# Nanobody substitutions against a Burkholderia pseudomallei DUF3846 domain-containing protein

Target sequence: MKVYLIDPYARTVSQGELAALNELDLLRSIYALLKCETIEAVRPLNSGVDIMYVDEDGLVGEQQAFFFCRLFPQVIAGRALWIGTTPDGGNCSPEMTLEYVRDHVVWNPSFDPLR

Starting nanobody, numbered sequentially along the chain: QVQLQESGGGLVQPGGSLRLSCAASGSLGWILIMGWYRQAPGKQRELVAAIFIQGITKYADSVKGRFTISRDNAKNTVYLQMNSLKPEDTAVYYCTADTDLDDRQYWGQGTQVTVSS

Computed backbone of the complex, before any changes:
Amino acid sequence: MKVYLIDPYARTVSQGELAALNELDLLRSIYALLKCETIEAVRPLNSGVDIMYVDEDGLVGEQQAFFFCRLFPQVIAGRALWIGTTPDGGNCSPEMTLEYVRDHVVWNPSFDPLR
Amino acid sequence: QVQLQESGGGLVQPGGSLRLSCAASGSLGWILIMGWYRQAPGKQRELVAAIFIQGITKYADSVKGRFTISRDNAKNTVYLQMNSLKPEDTAVYYCTADTDLDDRQYWGQGTQVTVSS
């Protein structure tokens, strides 16, 4: 399946591919891409069936890079994975285009309040 | 363009309290982070506290437990409640804001806090 990786360290939104045989392999791939220990799903406005997986504890710990999505008005620490959902609760390729996601990502704030 | 106006600084005795306020105005967009920095004479500017649009707060270790940051998103205003003040808290305190409109950090002109017997 197609996925979009939002990487505030590189300041990129890039298309990737996940080929998972089951839900457990998919979840492990998501953790590996996000490089975090826990994730949560958030739903951006006006994005159809699409969600983002984000680091659940990103803002609690020590932070290195941040981004903002205008469709989900919270500051997000670390990487996020943009992916589609199916009616039965699984994942699939995004409904939205890569350009749609890029157009709504802001690489601010640029400061780290902890240094 | 964003303008920040600090208020609430002044002279206070050790152990006293002050409350700083900072109002943001102009072309604001989303105000993602508001914060307070301070600079004592001859020292580097340092972060004191920050508050994110979703309400998460961060503090410098030197003020943790004594200072409380809060914000009123409807008024685009941030507050710093400073309790148990010490002479080493003496500095100019600057308000900051980050918005979604550009990658600039906006700074106020600063307010003097002096803690002296």

All structures and binding effects here are model predictions, and experiments might show something different.

## Mutant 1: I53L+D100S

The predicted effect of I53L+D100S was unfavorable for binding. In the starting design, the first baseline, CDR2 residue I53 lay against target Q74. CDR3 residue D100 touched target F68 and held target R70 through a salt bridge and a backbone hydrogen bond. The mutant could not be placed with confidence. Serine cannot form that salt bridge, a plausible cause, though I53L may have contributed.

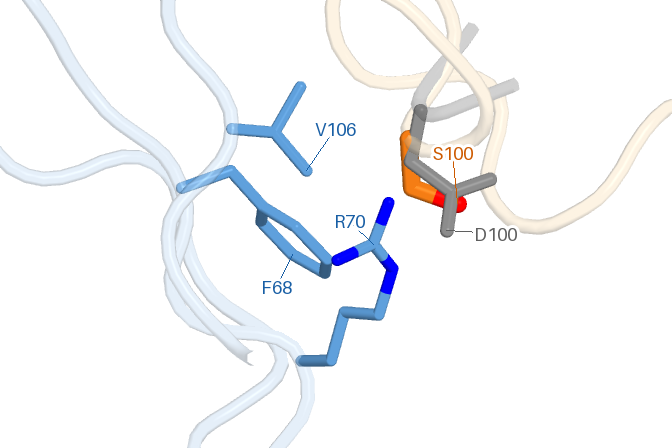
D100S near target F68, R70 and V106, with the old side chain gray, the new one orange and target residues blue. In every panel, a dashed line is a polar contact in that particular model; the discussion ignores those that don't recur across predictions.

## Mutant 2: L32D+I53V

Compared with the baseline, L32D+I53V was predicted to reduce affinity. L32 in CDR1 had rested on target F68, and I53 on target Q74. No reliable pose emerged. A carboxylate beside a phenyl ring was probably costly to strip of water, and valine also shortened position 53.

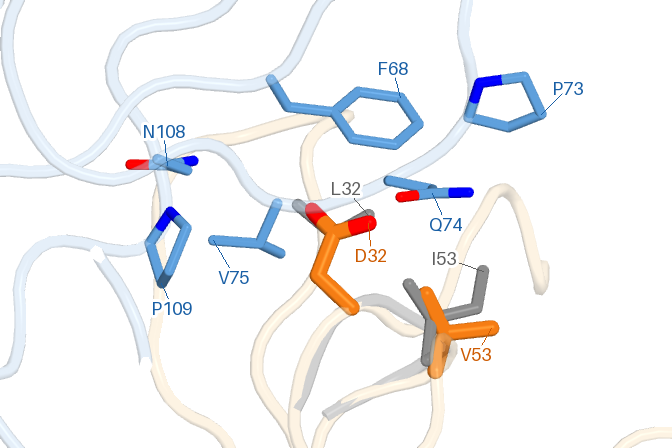
L32D+I53V laid onto the earlier design's pose, near target F68, P73 and Q74.

## Mutant 3: Q54V+D100W

The way I see it, Q54V+D100W was a predicted loss for binding. Q54 in CDR2 had contacted target L59 and Q74 and hydrogen-bonded to the backbone of target V75. Valine has no polar side chain for such a bond, and tryptophan has no charge to offer target R70. Either could explain why the binding mode became uncertain.

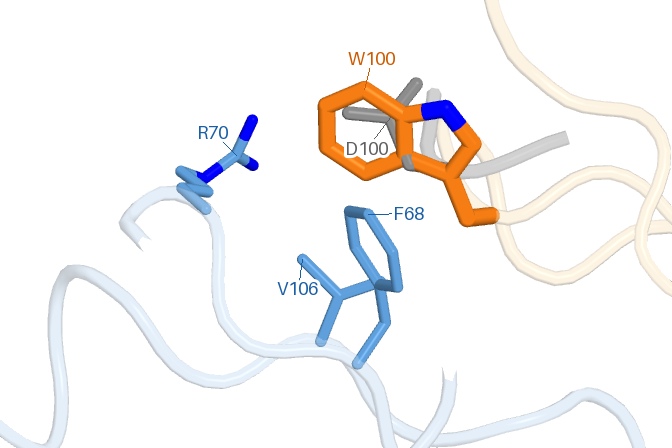
D100W near target F68, R70 and V106.

## Mutant 4: K58R+D98F

For K58R+D98F, the computed effect was favorable, and it became the baseline. In CDR2, K58 had hydrogen-bonded to the backbone of target L59 and G61; arginine kept the L59 bond, dropped the other and reached target L114. In CDR3, D98 had touched only target P109, whereas phenylalanine also met target F111. An aromatic ring likely suited this nonpolar patch better than an acid, although the two substitutions were not separated.

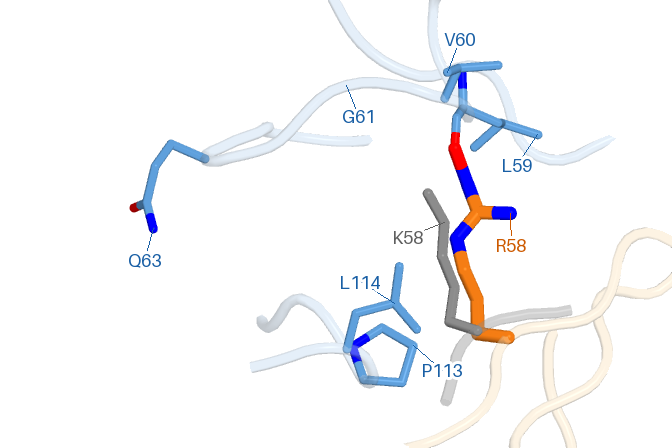
K58R near target L59, G61 and L114.

## Mutant 5: F98Y+D100H

F98Y+D100H was predicted to reduce affinity sharply relative to the new baseline, and no dependable pose remained. Tyrosine added a hydroxyl to the ring that had lain against target P109 and F111, while histidine removed the negative charge facing target R70. I suspected the lost charge, given the earlier D100 mutants, but could not rule out the hydroxyl.

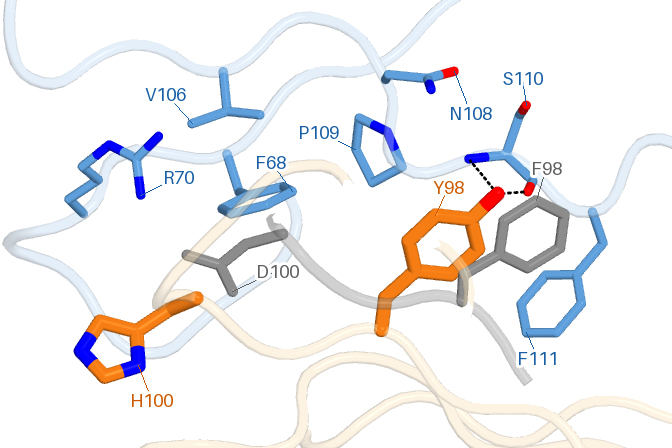
F98Y+D100H near target F68, R70, P109 and F111.

## Mutant 6: W30I+D103E

I read W30I+D103E as a predicted loss for binding. W30 in CDR1 had covered target F68 and P73, but isoleucine only grazed F68. In CDR3, D103 had hydrogen-bonded to target S110. The longer glutamate instead formed a salt bridge with target R11 and met target W107, hydrogen-bonding to its backbone. These new contacts apparently did not make up for those given up, notably the broad indole surface.

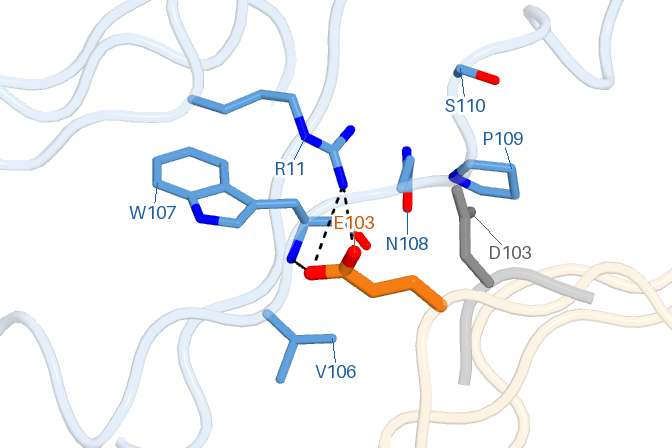
D103E near target R11, W107 and S110.

## Mutant 7: L32H+L101A

The modelled effect of L32H+L101A was strongly unfavorable. L32 had touched target F68 and N108 in this baseline, while L101 in CDR3 had no consistent partner. The mutant had no trustworthy placement. As with aspartate, a polar group at position 32 may have suited F68 poorly, though L101 could have supported the loop's shape without touching the target.

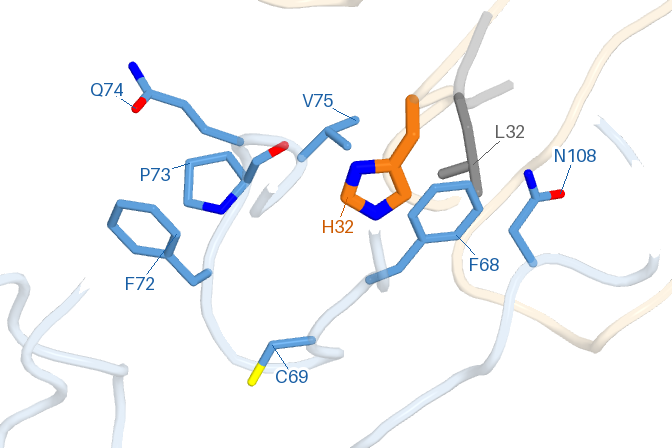
L32H near target F68, P73 and N108.

## Mutant 8: F98W+Q105Y

Against the baseline, F98W+Q105Y was predicted to enhance affinity, and it was carried forward. Position 98 moved from target P109 and F111 to target W107, N108 and P109. Also in CDR3, Q105 had merely brushed target F111, whereas tyrosine hydrogen-bonded to target N108 and lay against P109. Aromatic faces pack well on proline, so both larger side chains plausibly helped. The pose shifted too, which made the gain harder to assign.

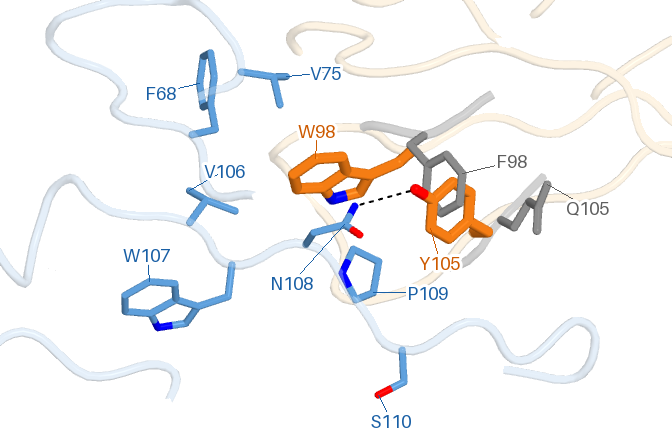
F98W+Q105Y near target W107, N108 and P109.

## Mutant 9: I33V+R58M

To my eye, I33V+R58M was a loss for predicted binding. I33 in CDR1 had lightly touched target V75 and N108, and valine kept no steady contact. R58 had bonded to the backbone of target L59 and leaned on target F66; methionine only skimmed F66. A backbone carbonyl needs a hydrogen-bond donor, which methionine's side chain lacks, so that probably contributed.

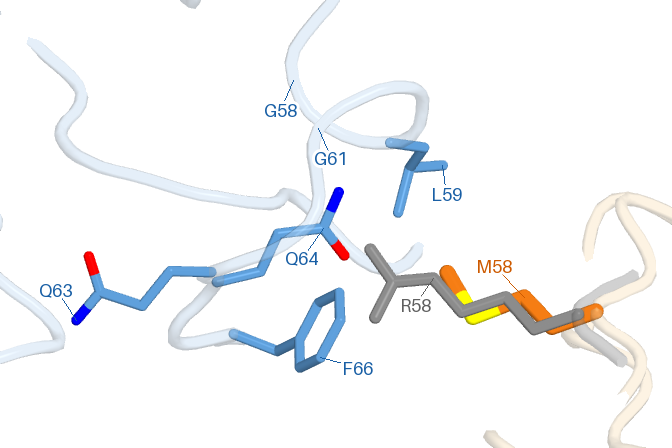
R58M near target L59, G61 and F66.

## Mutant 10: W30I+W98G

W30I+W98G had a strongly unfavorable predicted effect. It removed one indole from target F68 and P73 and another from target W107, N108 and P109, leaving the pose unresolved. W30I had accompanied a milder decline on an earlier baseline, so glycine, with no side chain and more backbone freedom, likely added to the damage.

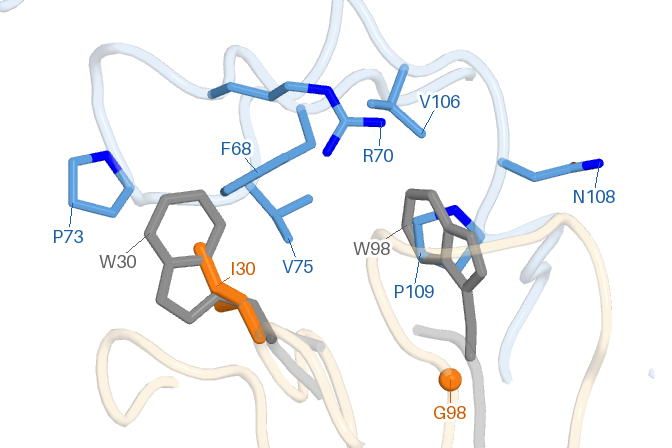
W30I+W98G near target F68, P73, N108 and P109.

## Mutant 11: D100N+D103L

D100N+D103L was expected to bind far more weakly than the baseline. By this stage both aspartates formed salt bridges, D100 with target R70 and D103 with target R11. The mutant lacked both charges and found no convincing pose. Asparagine nearly matches aspartate in shape, which suggested that charge mattered, though not at which site.

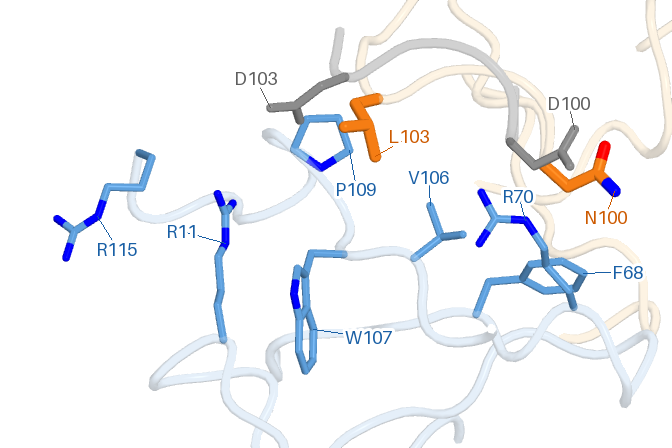
D100N+D103L near target R11, F68 and R70.

## Mutant 12: Q54A+W98T

As I see it, Q54A+W98T was a large predicted loss. Q54 had contacted target Q74 and V75 and bonded to the V75 backbone, while W98 had spanned target W107 through P109. The mutant's placement was uncertain. Alanine cannot make that side-chain bond, and threonine is probably too small to cover the same stretch.

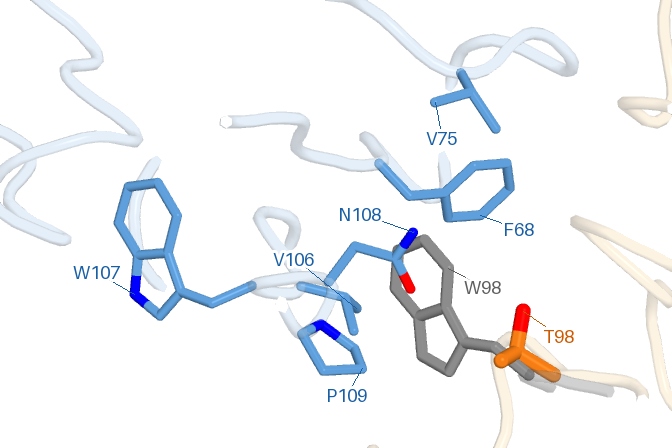
W98T near target W107, N108 and P109.

## Mutant 13: L32V+R104V

The predicted effect of L32V+R104V was favorable, making it the next baseline. V32 stayed against target F68, as leucine had, and position 104 in CDR3 only brushed target P109 before and after. Binder I53 gained a contact with F68. Valine kept position 32 nonpolar and may have made room for I53, but the contacts did not show which substitution mattered.

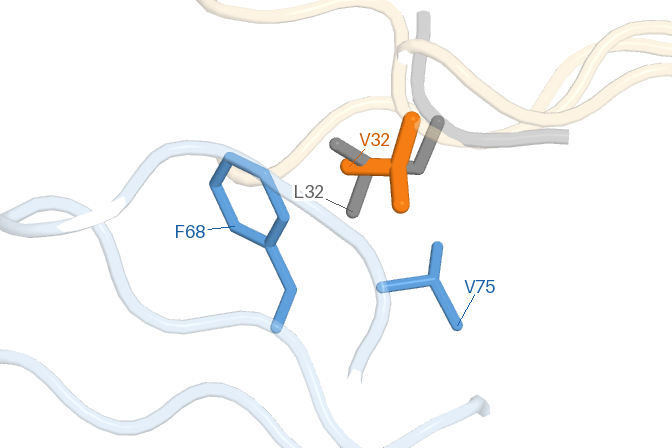
L32V near target F68 and V75.

## Mutant 14: Q54L+V104W

Relative to that baseline, Q54L+V104W was predicted to reduce affinity greatly. L54 still touched target Q74 but lost target V75 and its backbone hydrogen bond. W104, despite its size, remained marginal against target P109. Elsewhere, binder I33 and A50 met target L114, binder Y37 bonded to the backbone of target P113, and binder Y105 and W107 left target F111. The missing Q54 bond was a likely contributor, consistent with the valine and alanine mutants.

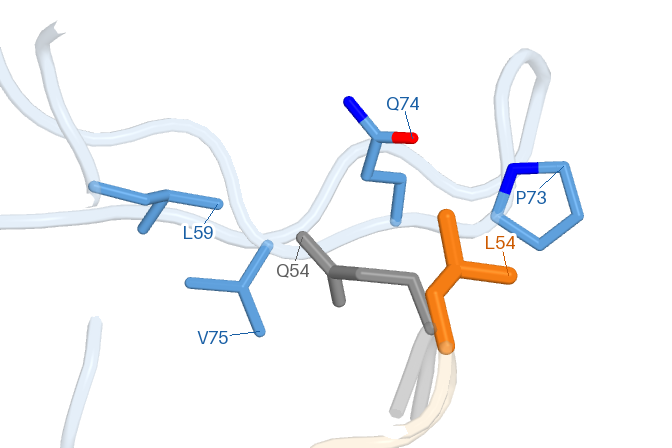
Q54L near target L59, Q74 and V75.

## Mutant 15: I56V+D100I

I count I56V+D100I as a major loss in predicted binding. I56 in CDR2 had lain against target L59, and D100 had still held target R70. No pose was well supported. Valine removed only one carbon, whereas isoleucine put a hydrocarbon opposite a positive charge, so D100I seemed the likelier cause.

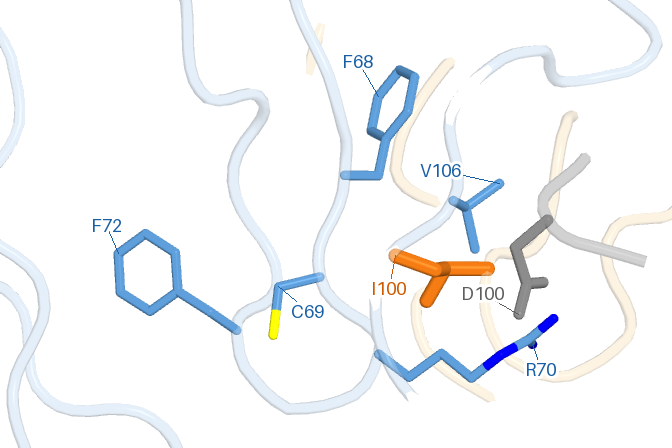
D100I near target F68, R70 and V106.

## Mutant 16: W30F+R58K

The computed effect of W30F+R58K was about neutral, and the baseline stayed. F30 kept target F68 and P73 and added target R70, suggesting that a smaller aromatic could serve. K58 lost arginine's backbone bond and only grazed target L59. The same exchange of target F111 contacts for P113 and L114 contacts appeared as in mutant 14, so that rearrangement alone probably did not explain the earlier loss.

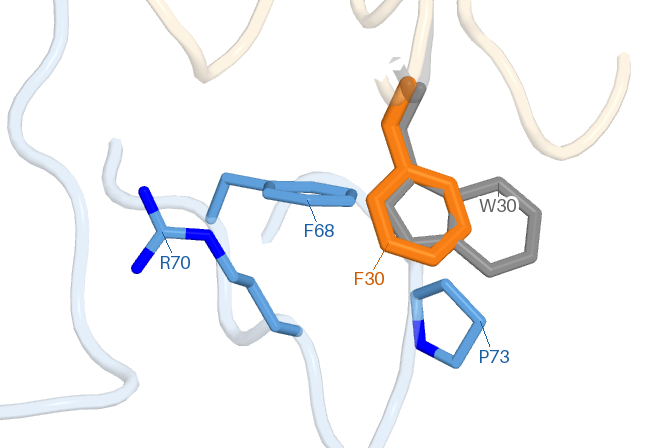
W30F near target F68, R70 and P73.

## The final design

Mutant 13 was the best overall, carrying L32V+K58R+D98W+R104V+Q105Y relative to the start. Its predicted binding was far better than the starting design's, although its modelled interface was only moderately confident.

Final sequence: QVQLQESGGGLVQPGGSLRLSCAASGSLGWIVIMGWYRQAPGKQRELVAAIFIQGITRYADSVKGRFTISRDNAKNTVYLQMNSLKPEDTAVYYCTAWTDLDDVYYWGQGTQVTVSS

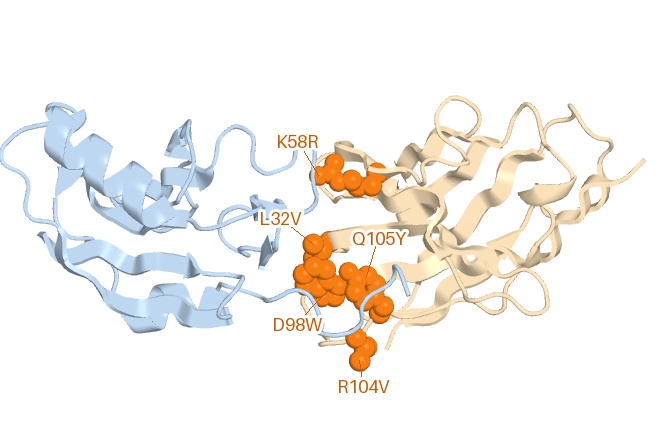
The whole final complex, with the target pale blue, the binder pale orange and side chains that differ from the start as orange spheres.

## What this target wants from a binder

The predictions favored nonpolar coverage of two patches. Around target F68 and P73, they favored an aromatic at binder position 30 and aliphatic residues at 32 and 53. Along target V106 to F111, they favored large aromatics: binder W98, which also reached target F66, and Y105, which bonded to target N108. Binder F52 and I56 covered target L59, while framework Y37 and W107 met target P113 and F111, respectively.

Three polar anchors accompanied this packing: binder D100 with target R70, Q54 with the target V75 backbone, and R58 with the target L59 backbone, although lysine was tolerated at 58 alongside W30F. Every mutant that replaced D100 or Q54 was predicted to bind less well.

Every mutant carried two substitutions, so these preferences are inferences. On that basis, the predictions argued against removing the charge at binder position 100, nonpolar residues at 54 or 58, polar residues at 32, isoleucine at 30 and small side chains at 98.